The target was a DUF4440 domain-containing protein from Pseudomonadota: MNRWFKEVHDAHVAIERWLGRGEGDVQALLGRFSPDYSMIPLNGVPLDMHALNAFFTAAGGSKPGLEIQVDALSVIVEWPEGAVVGYRETQRIAQESTVRWSTVVFELHEGEPRWRHLHETRQA

The starting binder was a nanobody (VHH): QLQLVESGGGLVQPGGSLRLSCEASGSISSIDVVAWYRQAPGKQRELVAWINRIDNTNYADSVKGRFTISRDNAKNTVYLQMNSLRPEDTAIYYCAAIYLEDYSLEPHWGKGTPVTVSS

Co-folded model of the target and the binder:
């Protein structure tokens, strides 16, 4: 499996465990992100690594029953030390779901992918 | 619309104690994080403590060991027990509800309750 696609999947497994069940090590989860990380979430308000850290630290178990599915992965562009990857994410809680399309910029840190930037768009 | 009503503030001598209450108009169990902030005159509002749905808590360094946040779902209330109060704890204390959606941490503020620590 493409290492970028593996990281997209692995990160969302960790996120699902943490948000859904309060399980796992939140510091390990946060370690997947670059110190310079930024994102544009669905509400359109930019946030940085400080805000992401605060969010995940507080969010353990906040989404009981959360299931996350990731599909439609594609490499938009790739270079020796990074990539831009697109994917679709479906989140389900109880009888409600949301679908979003995401574009992530990855960089490498000691040969391992790090999330550098994320832009999310809600699918209607 | 969610409403938060703080109470329990007042005047207290240094070394004294107060318990602040934050009562929510809706079910407190639906709020992802309940936080206490404070704002002293001329200063920015700062985080004091928070409690989340799995009872994880966090405290500002300046209040660790003196303040305790807790939740009572049956009373639909979050408490801030403030012990060993100091003059620098003087501020308006605000309860905030945070709904963790789309990585948002935007607080929904209460009206505030004033605390004065003075000899």
């Amino acid at each position: 499996m493409n290492r970028w696609f593996k990281e997209v999947h692995d990160a969302h497994v960790a996120i699902e465990r943490w948000l859904g069940r309060g399980e796992g090590d939140v510091q390990a989860l946060l370690g997947r992100f670059s110190p310079d990380y930024s994102m544009i979430p669905l509400n359109g308000v930019p946030l940085d690594m400080h805000a992401l850290n605060a969010f995940f630290t507080a969010a353990g178990g906040s989404k009981p029953g959360l299931e996350i599915q990731v599909d439609a992965l594609s490499v938009i562009v790739e270079w020796p030390e990074g990539a831009v990857v697109g994917y679709r994410e479906t989140q389900r809680i109880a009888q409600e779901s949301t679908v979003r399309w995401s574009t992530v910029v990855f960089e490498l840190h000691e040969g391992e992918p790090r999330w550098r930037h994320l832009h999310e768009t809600r699918q209607a | 619309q969610l409403q938060l009503v703080e109470s329990g503030g007042g005047l207290v001598q240094p070394g004294g104690s107060l318990r602040l209450s934050c009562e929510a108009s809706g079910s407190i169990s639906s709020i992802d994080v309940v936080a206490w902030y404070r704002q002293a005159p001329g200063k920015q509002r700062e985080l004091v403590a928070w409690i989340n749905r799995i009872d994880n808590t966090n405290y500002a360094d300046s209040v660790k060991g003196r303040f305790t946040i807790s939740r009572d779902n049956a009373k639909n209330t979050v408490y801030l027990q403030m012990n060993s109060l100091r003059p620098e704890d003087t501020a308006i204390y605000y309860c905030a509800a945070i709904y963790l959606e789309d990585y948002s941490l935007e607080p929904h503020w209460g009206k505030g309750t004033p605390v004065t620590v003075s000899s």

The site centred on a target helix carrying Phe55, Thr57 and Ala58. From the binder's CDR2, Trp50 lay against Thr57 and Ala58, Asn52 hydrogen-bonded to the Ala58 backbone, and Ile54 met Gly60. From CDR3, Leu100 covered Phe55, Ala58 and Ala59, Asp102 formed a salt bridge with Arg122, Tyr103 sat in a hydrophobic patch around Met39, and Leu105 touched Ala54 and Phe55.

All structures and binding outcomes here came from computation, and none was measured. Every replacement was in the binder, and each variant was built from and compared with the incumbent, the best design up to that point.

## Variant 1: positions 56 and 104

Combining p.Asn56Asp with p.Ser104Phe lowered predicted affinity. Binder Asn56 had only grazed target Trp18, and Ser104 had brushed target Asn43 and Phe55. The variant could not be placed reliably, so the added charge, the added bulk or both might have been responsible.

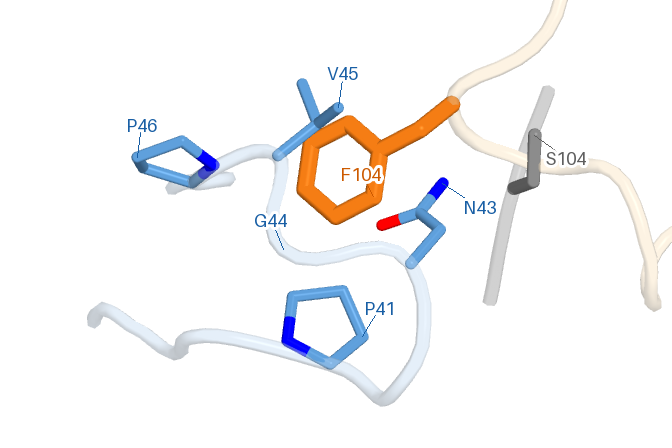
The p.Ser104Phe replacement is overlaid on the incumbent's pose near target Pro41, Asn43 and Val45, with the old side chain gray, the new one orange and target residues blue. Throughout, dashed lines are the polar contacts of just the one model drawn; a bond that most other predictions lack is treated as absent in the text.

## Variant 2: position 104

On its own, p.Ser104Phe was predicted to bind worse. A small hydroxyl beside target Asn43 and Phe55 became a large ring, and no dependable pose emerged. The starting loop perhaps could not accommodate it.

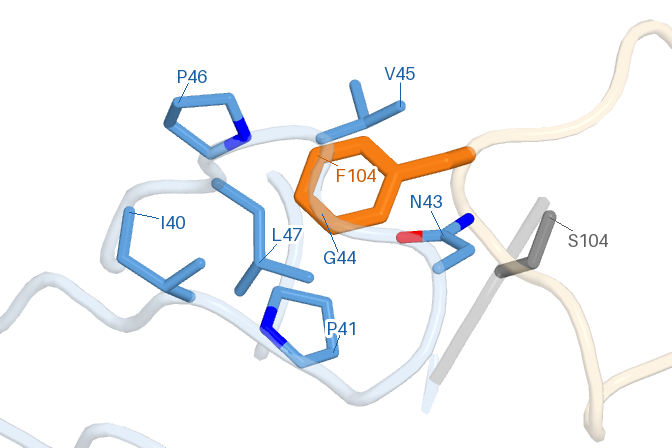
Here p.Ser104Phe is superimposed on the incumbent's pose beside target Asn43, Val45 and Leu47.

## Variant 3: position 30

Predicted affinity was lower with p.Ser30Gly. This CDR1 serine had no lasting contact with the target and the variant's placement was uncertain, so contacts did not explain the loss. Glycine may have loosened the loop.

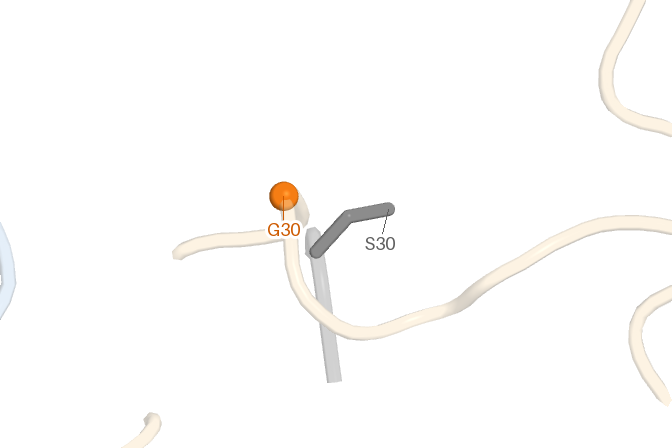
The p.Ser30Gly replacement is laid onto the incumbent's pose, with no target residue near enough to draw.

## Variant 4: positions 58 and 104

The variant carrying p.Asn58Lys and p.Ser104Phe was predicted to bind worse. Binder Asn58, in CDR2, had not engaged the target, and Ser104 had done so only lightly. With no trustworthy pose, the lysine's effect was unclear, but it did not rescue the phenylalanine.

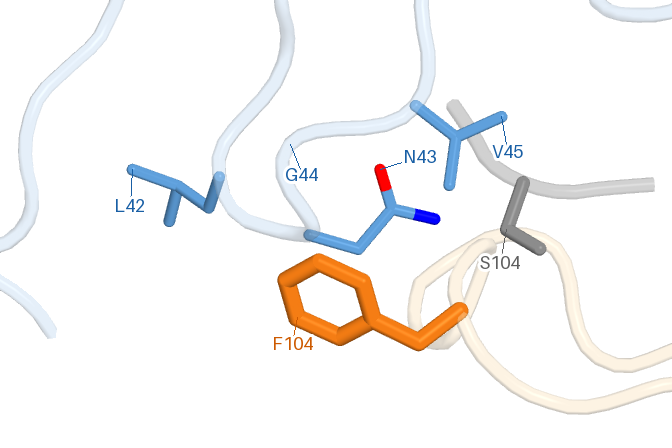
An overlay on the incumbent's pose shows p.Ser104Phe near target Leu42, Asn43 and Val45.

## Variant 5: positions 31 and 105

Together, p.Ile31Val and p.Leu105Arg gave lower predicted affinity. Binder Ile31 in CDR1 had made no persistent contact, whereas Leu105 had rested on target Ala54 and Phe55. A long cationic side chain may have suited that nonpolar surface poorly, but the pose was unresolved and the valine could also have mattered.

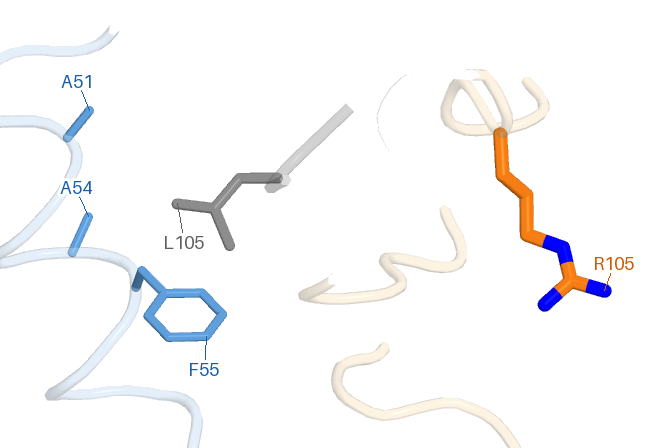
The p.Leu105Arg replacement is placed on the incumbent's pose beside target Ala51, Ala54 and Phe55.

## Variant 6: positions 34 and 105

With p.Val34Met and p.Leu105Glu, predicted affinity was higher, and this variant became the incumbent. Position 34 in CDR1 had no steady contact before or after, and Glu105 gave up the leucine's packing on target Ala54 and Phe55. Meanwhile, binder Arg53 gained contact with target Pro64, and binder Ile54 with target Trp18. The nanobody may have settled in a way that favored CDR2, though neither replacement could be credited separately.

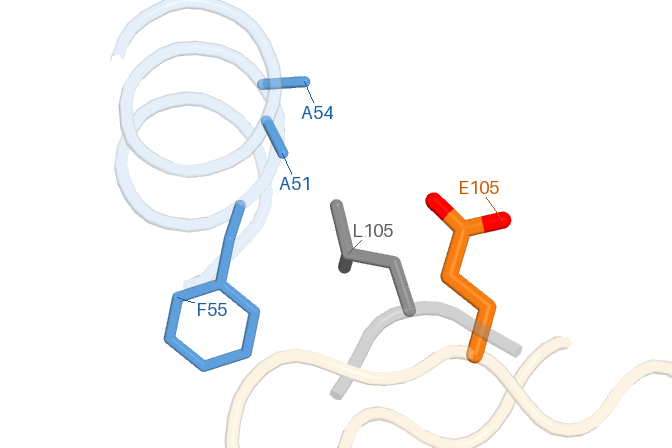
The p.Leu105Glu replacement appears with target Ala51, Ala54 and Phe55.

## Variant 7: positions 56 and 103

Pairing p.Asn56Val with p.Tyr103Leu made predicted affinity far lower. Binder Asn56 had scarcely reached target Trp18, but Tyr103 had nestled among target Met39, Pro41, Leu47, Leu52, Phe55 and Phe56. No reliable pose remained. Losing the broad ring seemed the likelier cause, although the valine was not tested alone.

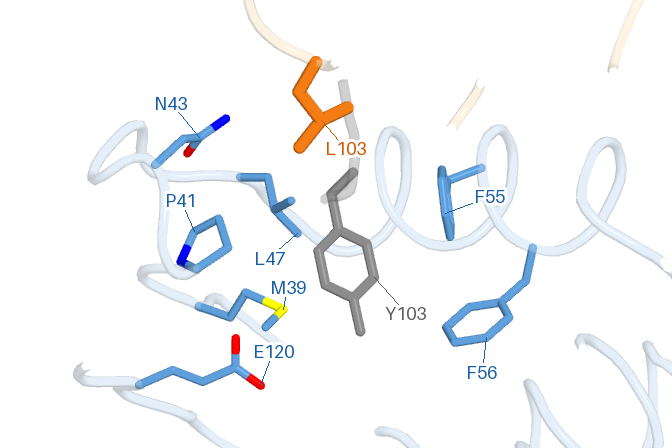
Overlaid on the incumbent's pose, p.Tyr103Leu is shown among target Met39, Pro41, Leu47 and Phe55.

## Variant 8: positions 100 and 103

The nanobody with p.Leu100Met and p.Tyr103Phe was predicted to bind much worse. Binder Leu100 had fitted against target Phe55, Ala58 and Ala59, while Tyr103 filled the adjoining patch. Both replacements kept hydrophobic character, yet the complex was not confidently modelled. Methionine's flexibility, the missing tyrosine hydroxyl or both may have been costly.

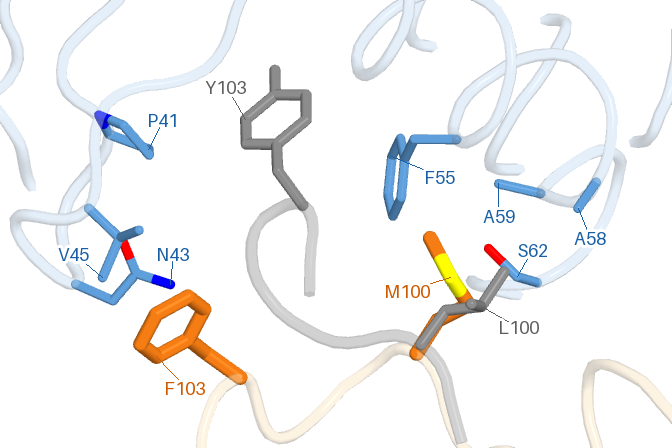
Both p.Tyr103Phe and p.Leu100Met are superimposed on the incumbent's pose near target Pro41, Phe55, Ala58 and Ala59.

## Variant 9: positions 52 and 53

Predicted affinity fell sharply with p.Asn52Gln and p.Arg53Tyr. Binder Asn52 had hydrogen-bonded to the backbone of target Ala58, and Arg53 had lain along target Ser62 and Pro64. Glutamine's extra methylene could have misaligned the bond, and a rigid ring might have fitted less well than arginine's flexible chain. No convincing pose was available to distinguish these ideas.

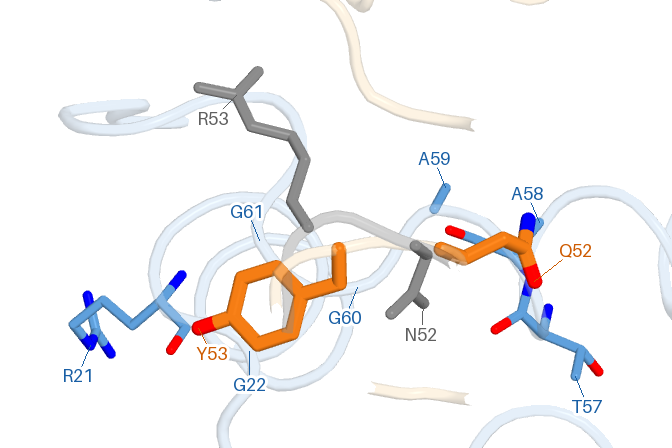
The incumbent's pose is overlaid with p.Arg53Tyr and p.Asn52Gln near target Gly22, Ala58 and Gly60.

## Variant 10: positions 54 and 103

Introducing p.Ile54Gln and p.Tyr103Val gave far lower predicted affinity. Binder Ile54 had contacted target Trp18, Gly22 and Gly60, and Tyr103 had spanned the patch around target Met39. One position became polar and the other much smaller, plausibly weakening both loops' packing, though the variant's placement was uncertain.

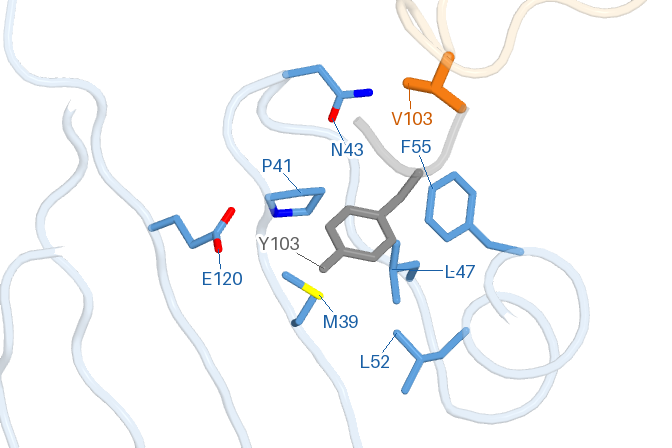
Here p.Tyr103Val is laid onto the incumbent's pose among target Met39, Pro41, Leu47 and Phe55.

## Variant 11: position 106

The p.Glu106Lys variant was predicted to bind better and became the incumbent. Neither side chain at this CDR3 position contacted the target steadily, but binder Asp102 gained a backbone hydrogen bond to target Asn43. The benefit was presumably indirect: reversing a charge in an acidic loop could have eased internal repulsion and altered its shape.

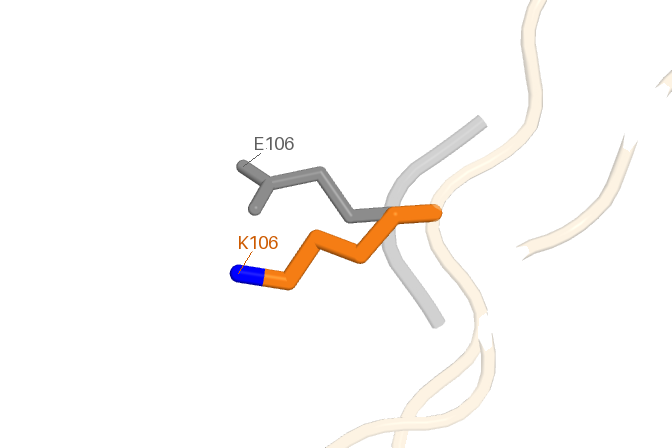
The p.Glu106Lys replacement is shown with no target residue close enough to include.

## Variant 12: positions 104 and 105

Adding p.Ser104Phe and p.Glu105Pro made predicted affinity far higher, and both were carried forward. Binder Ser104 had merely skimmed target Phe55, whereas Phe104 lay against target Val45, Leu47 and Ala51, a nonpolar surface well suited to a ring. Pro105, like the glutamate, had no lasting contact. Binder Asp102 lost its bond to target Asn43, and Tyr103 lost contact with target Leu52 and Phe56.

The same phenylalanine had lowered predicted affinity in the starting design, so context evidently mattered. Proline restricts the backbone and may have oriented the ring, but the earlier replacements at positions 34 and 106 could also have contributed.

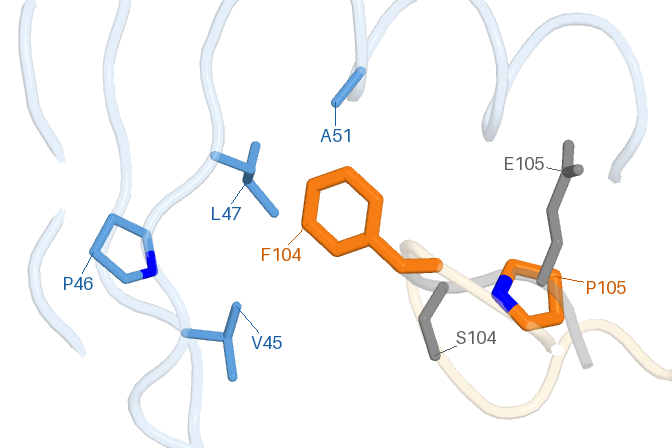
The pair p.Ser104Phe and p.Glu105Pro appears beside target Val45, Pro46, Leu47 and Ala51.

## Variant 13: positions 104 and 106

With p.Phe104Ser and p.Lys106Thr, the nanobody was predicted to bind much worse. Serine lost the contacts with target Val45, Leu47 and Ala51, although binder Tyr103 regained target Leu52. Position 106 stayed off the interface. This suggested that the ring mattered in the proline-containing loop, but removing the lysine may have cost something too.

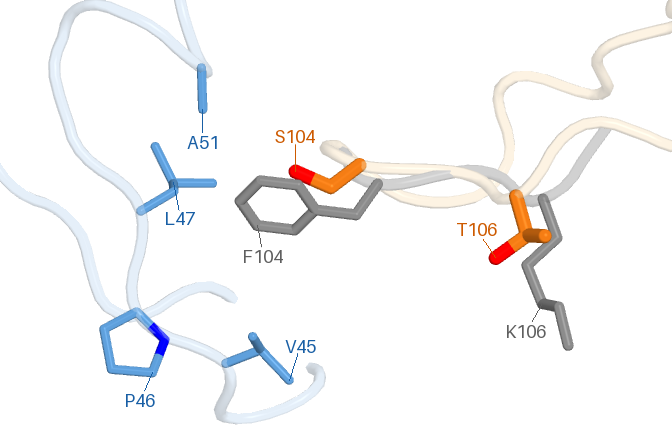
Target Val45, Pro46, Leu47 and Ala51 are drawn with p.Phe104Ser and p.Lys106Thr.

## Variant 14: position 103

Predicted affinity was far lower after p.Tyr103Gly. The tyrosine had covered target Met39, Pro41, Leu47 and Phe55, and without it no dependable pose was found. This single replacement isolated the position's importance, probably reflecting both lost packing and a more flexible backbone.

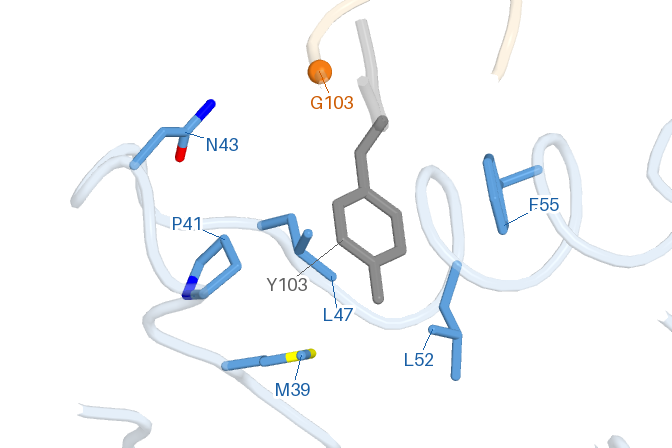
An overlay on the incumbent's pose shows p.Tyr103Gly among target Met39, Pro41, Leu47 and Phe55.

## Variant 15: positions 54 and 100

The combination of p.Ile54Lys and p.Leu100Gln was predicted to bind far worse. Binder Ile54 had sat against target Trp18 and Gly60, and Leu100 against target Ala58 and Ala59. The new pose was uncertain, but burying charged or polar groups on these surfaces would probably have carried a desolvation cost.

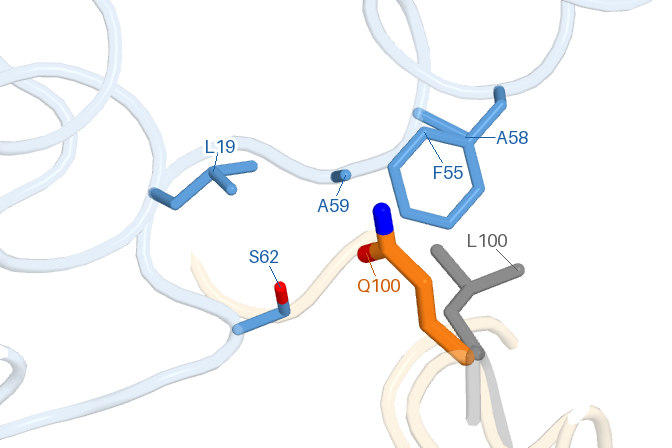
The p.Leu100Gln replacement is superimposed on the incumbent's pose near target Phe55, Ala58 and Ala59.

## Variant 16: position 54

Alone, p.Ile54Ser gave much lower predicted affinity. Isoleucine had supplied a branched hydrocarbon against target Trp18 and Gly60, and the serine variant could not be placed with confidence. Serine was probably too short and polar to maintain that packing.

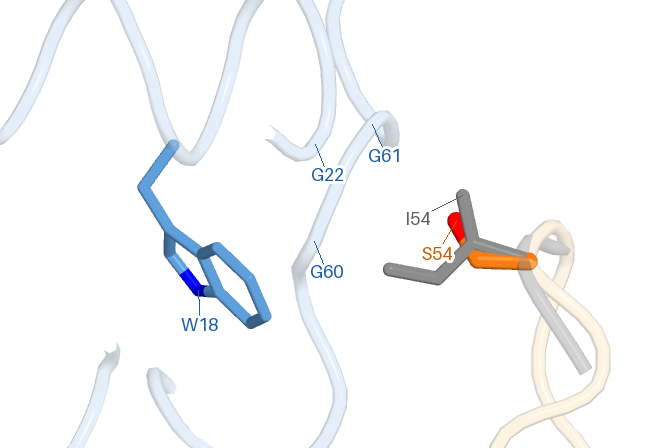
Here p.Ile54Ser is overlaid on the incumbent's pose beside target Trp18, Gly22, Gly60 and Gly61.

## The resulting design and what the predictions favored

Variant 12 was the overall best, with far higher predicted affinity than the start. It carried p.Val34Met, p.Ser104Phe, p.Leu105Pro (by way of glutamate) and p.Glu106Lys.

Its sequence was: QLQLVESGGGLVQPGGSLRLSCEASGSISSIDVMAWYRQAPGKQRELVAWINRIDNTNYADSVKGRFTISRDNAKNTVYLQMNSLRPEDTAIYYCAAIYLEDYFPKPHWGKGTPVTVSS

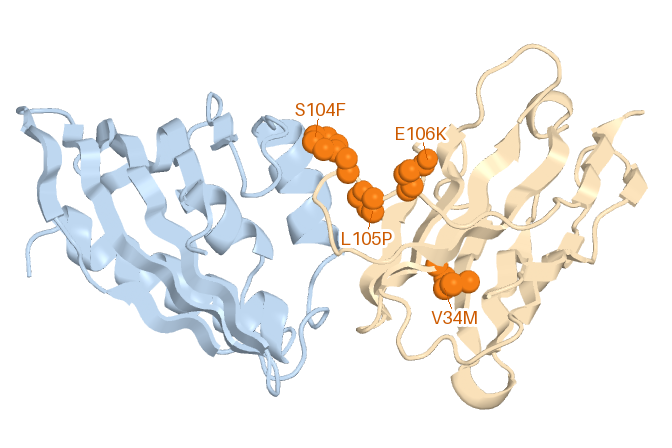
The whole final complex shows the target in pale blue and the binder in pale orange, with side chains that differ from the start as orange spheres.

The predictions favored a mostly hydrophobic interface, confidently modelled and shared between two binder loops. In CDR2, Trp50 covered target Thr57 and Ala58, Asn52 bonded to the target Ala58 backbone, Arg53 met target Pro64, and Ile54 lay against target Trp18 and Gly60. In CDR3, Leu100 rested on target Ala58 and Ala59, Tyr103 on target Met39, Pro41, Leu47 and Phe55, and Phe104 on target Val45, Leu47 and Ala51.

Single replacements most clearly supported a branched nonpolar side chain at binder position 54, tyrosine at 103, and lysine over glutamate at 106. Support for Asn52, Arg53 and Leu100 came only from paired replacements, and Trp50 was never varied. An aromatic ring at 104 was favored only alongside Met34, Pro105 and Lys106. The predictions argued against shrinking residue 103, making residue 54 (and possibly 100) polar, placing glycine at 30, or assuming that conservative replacements at the interface would be harmless.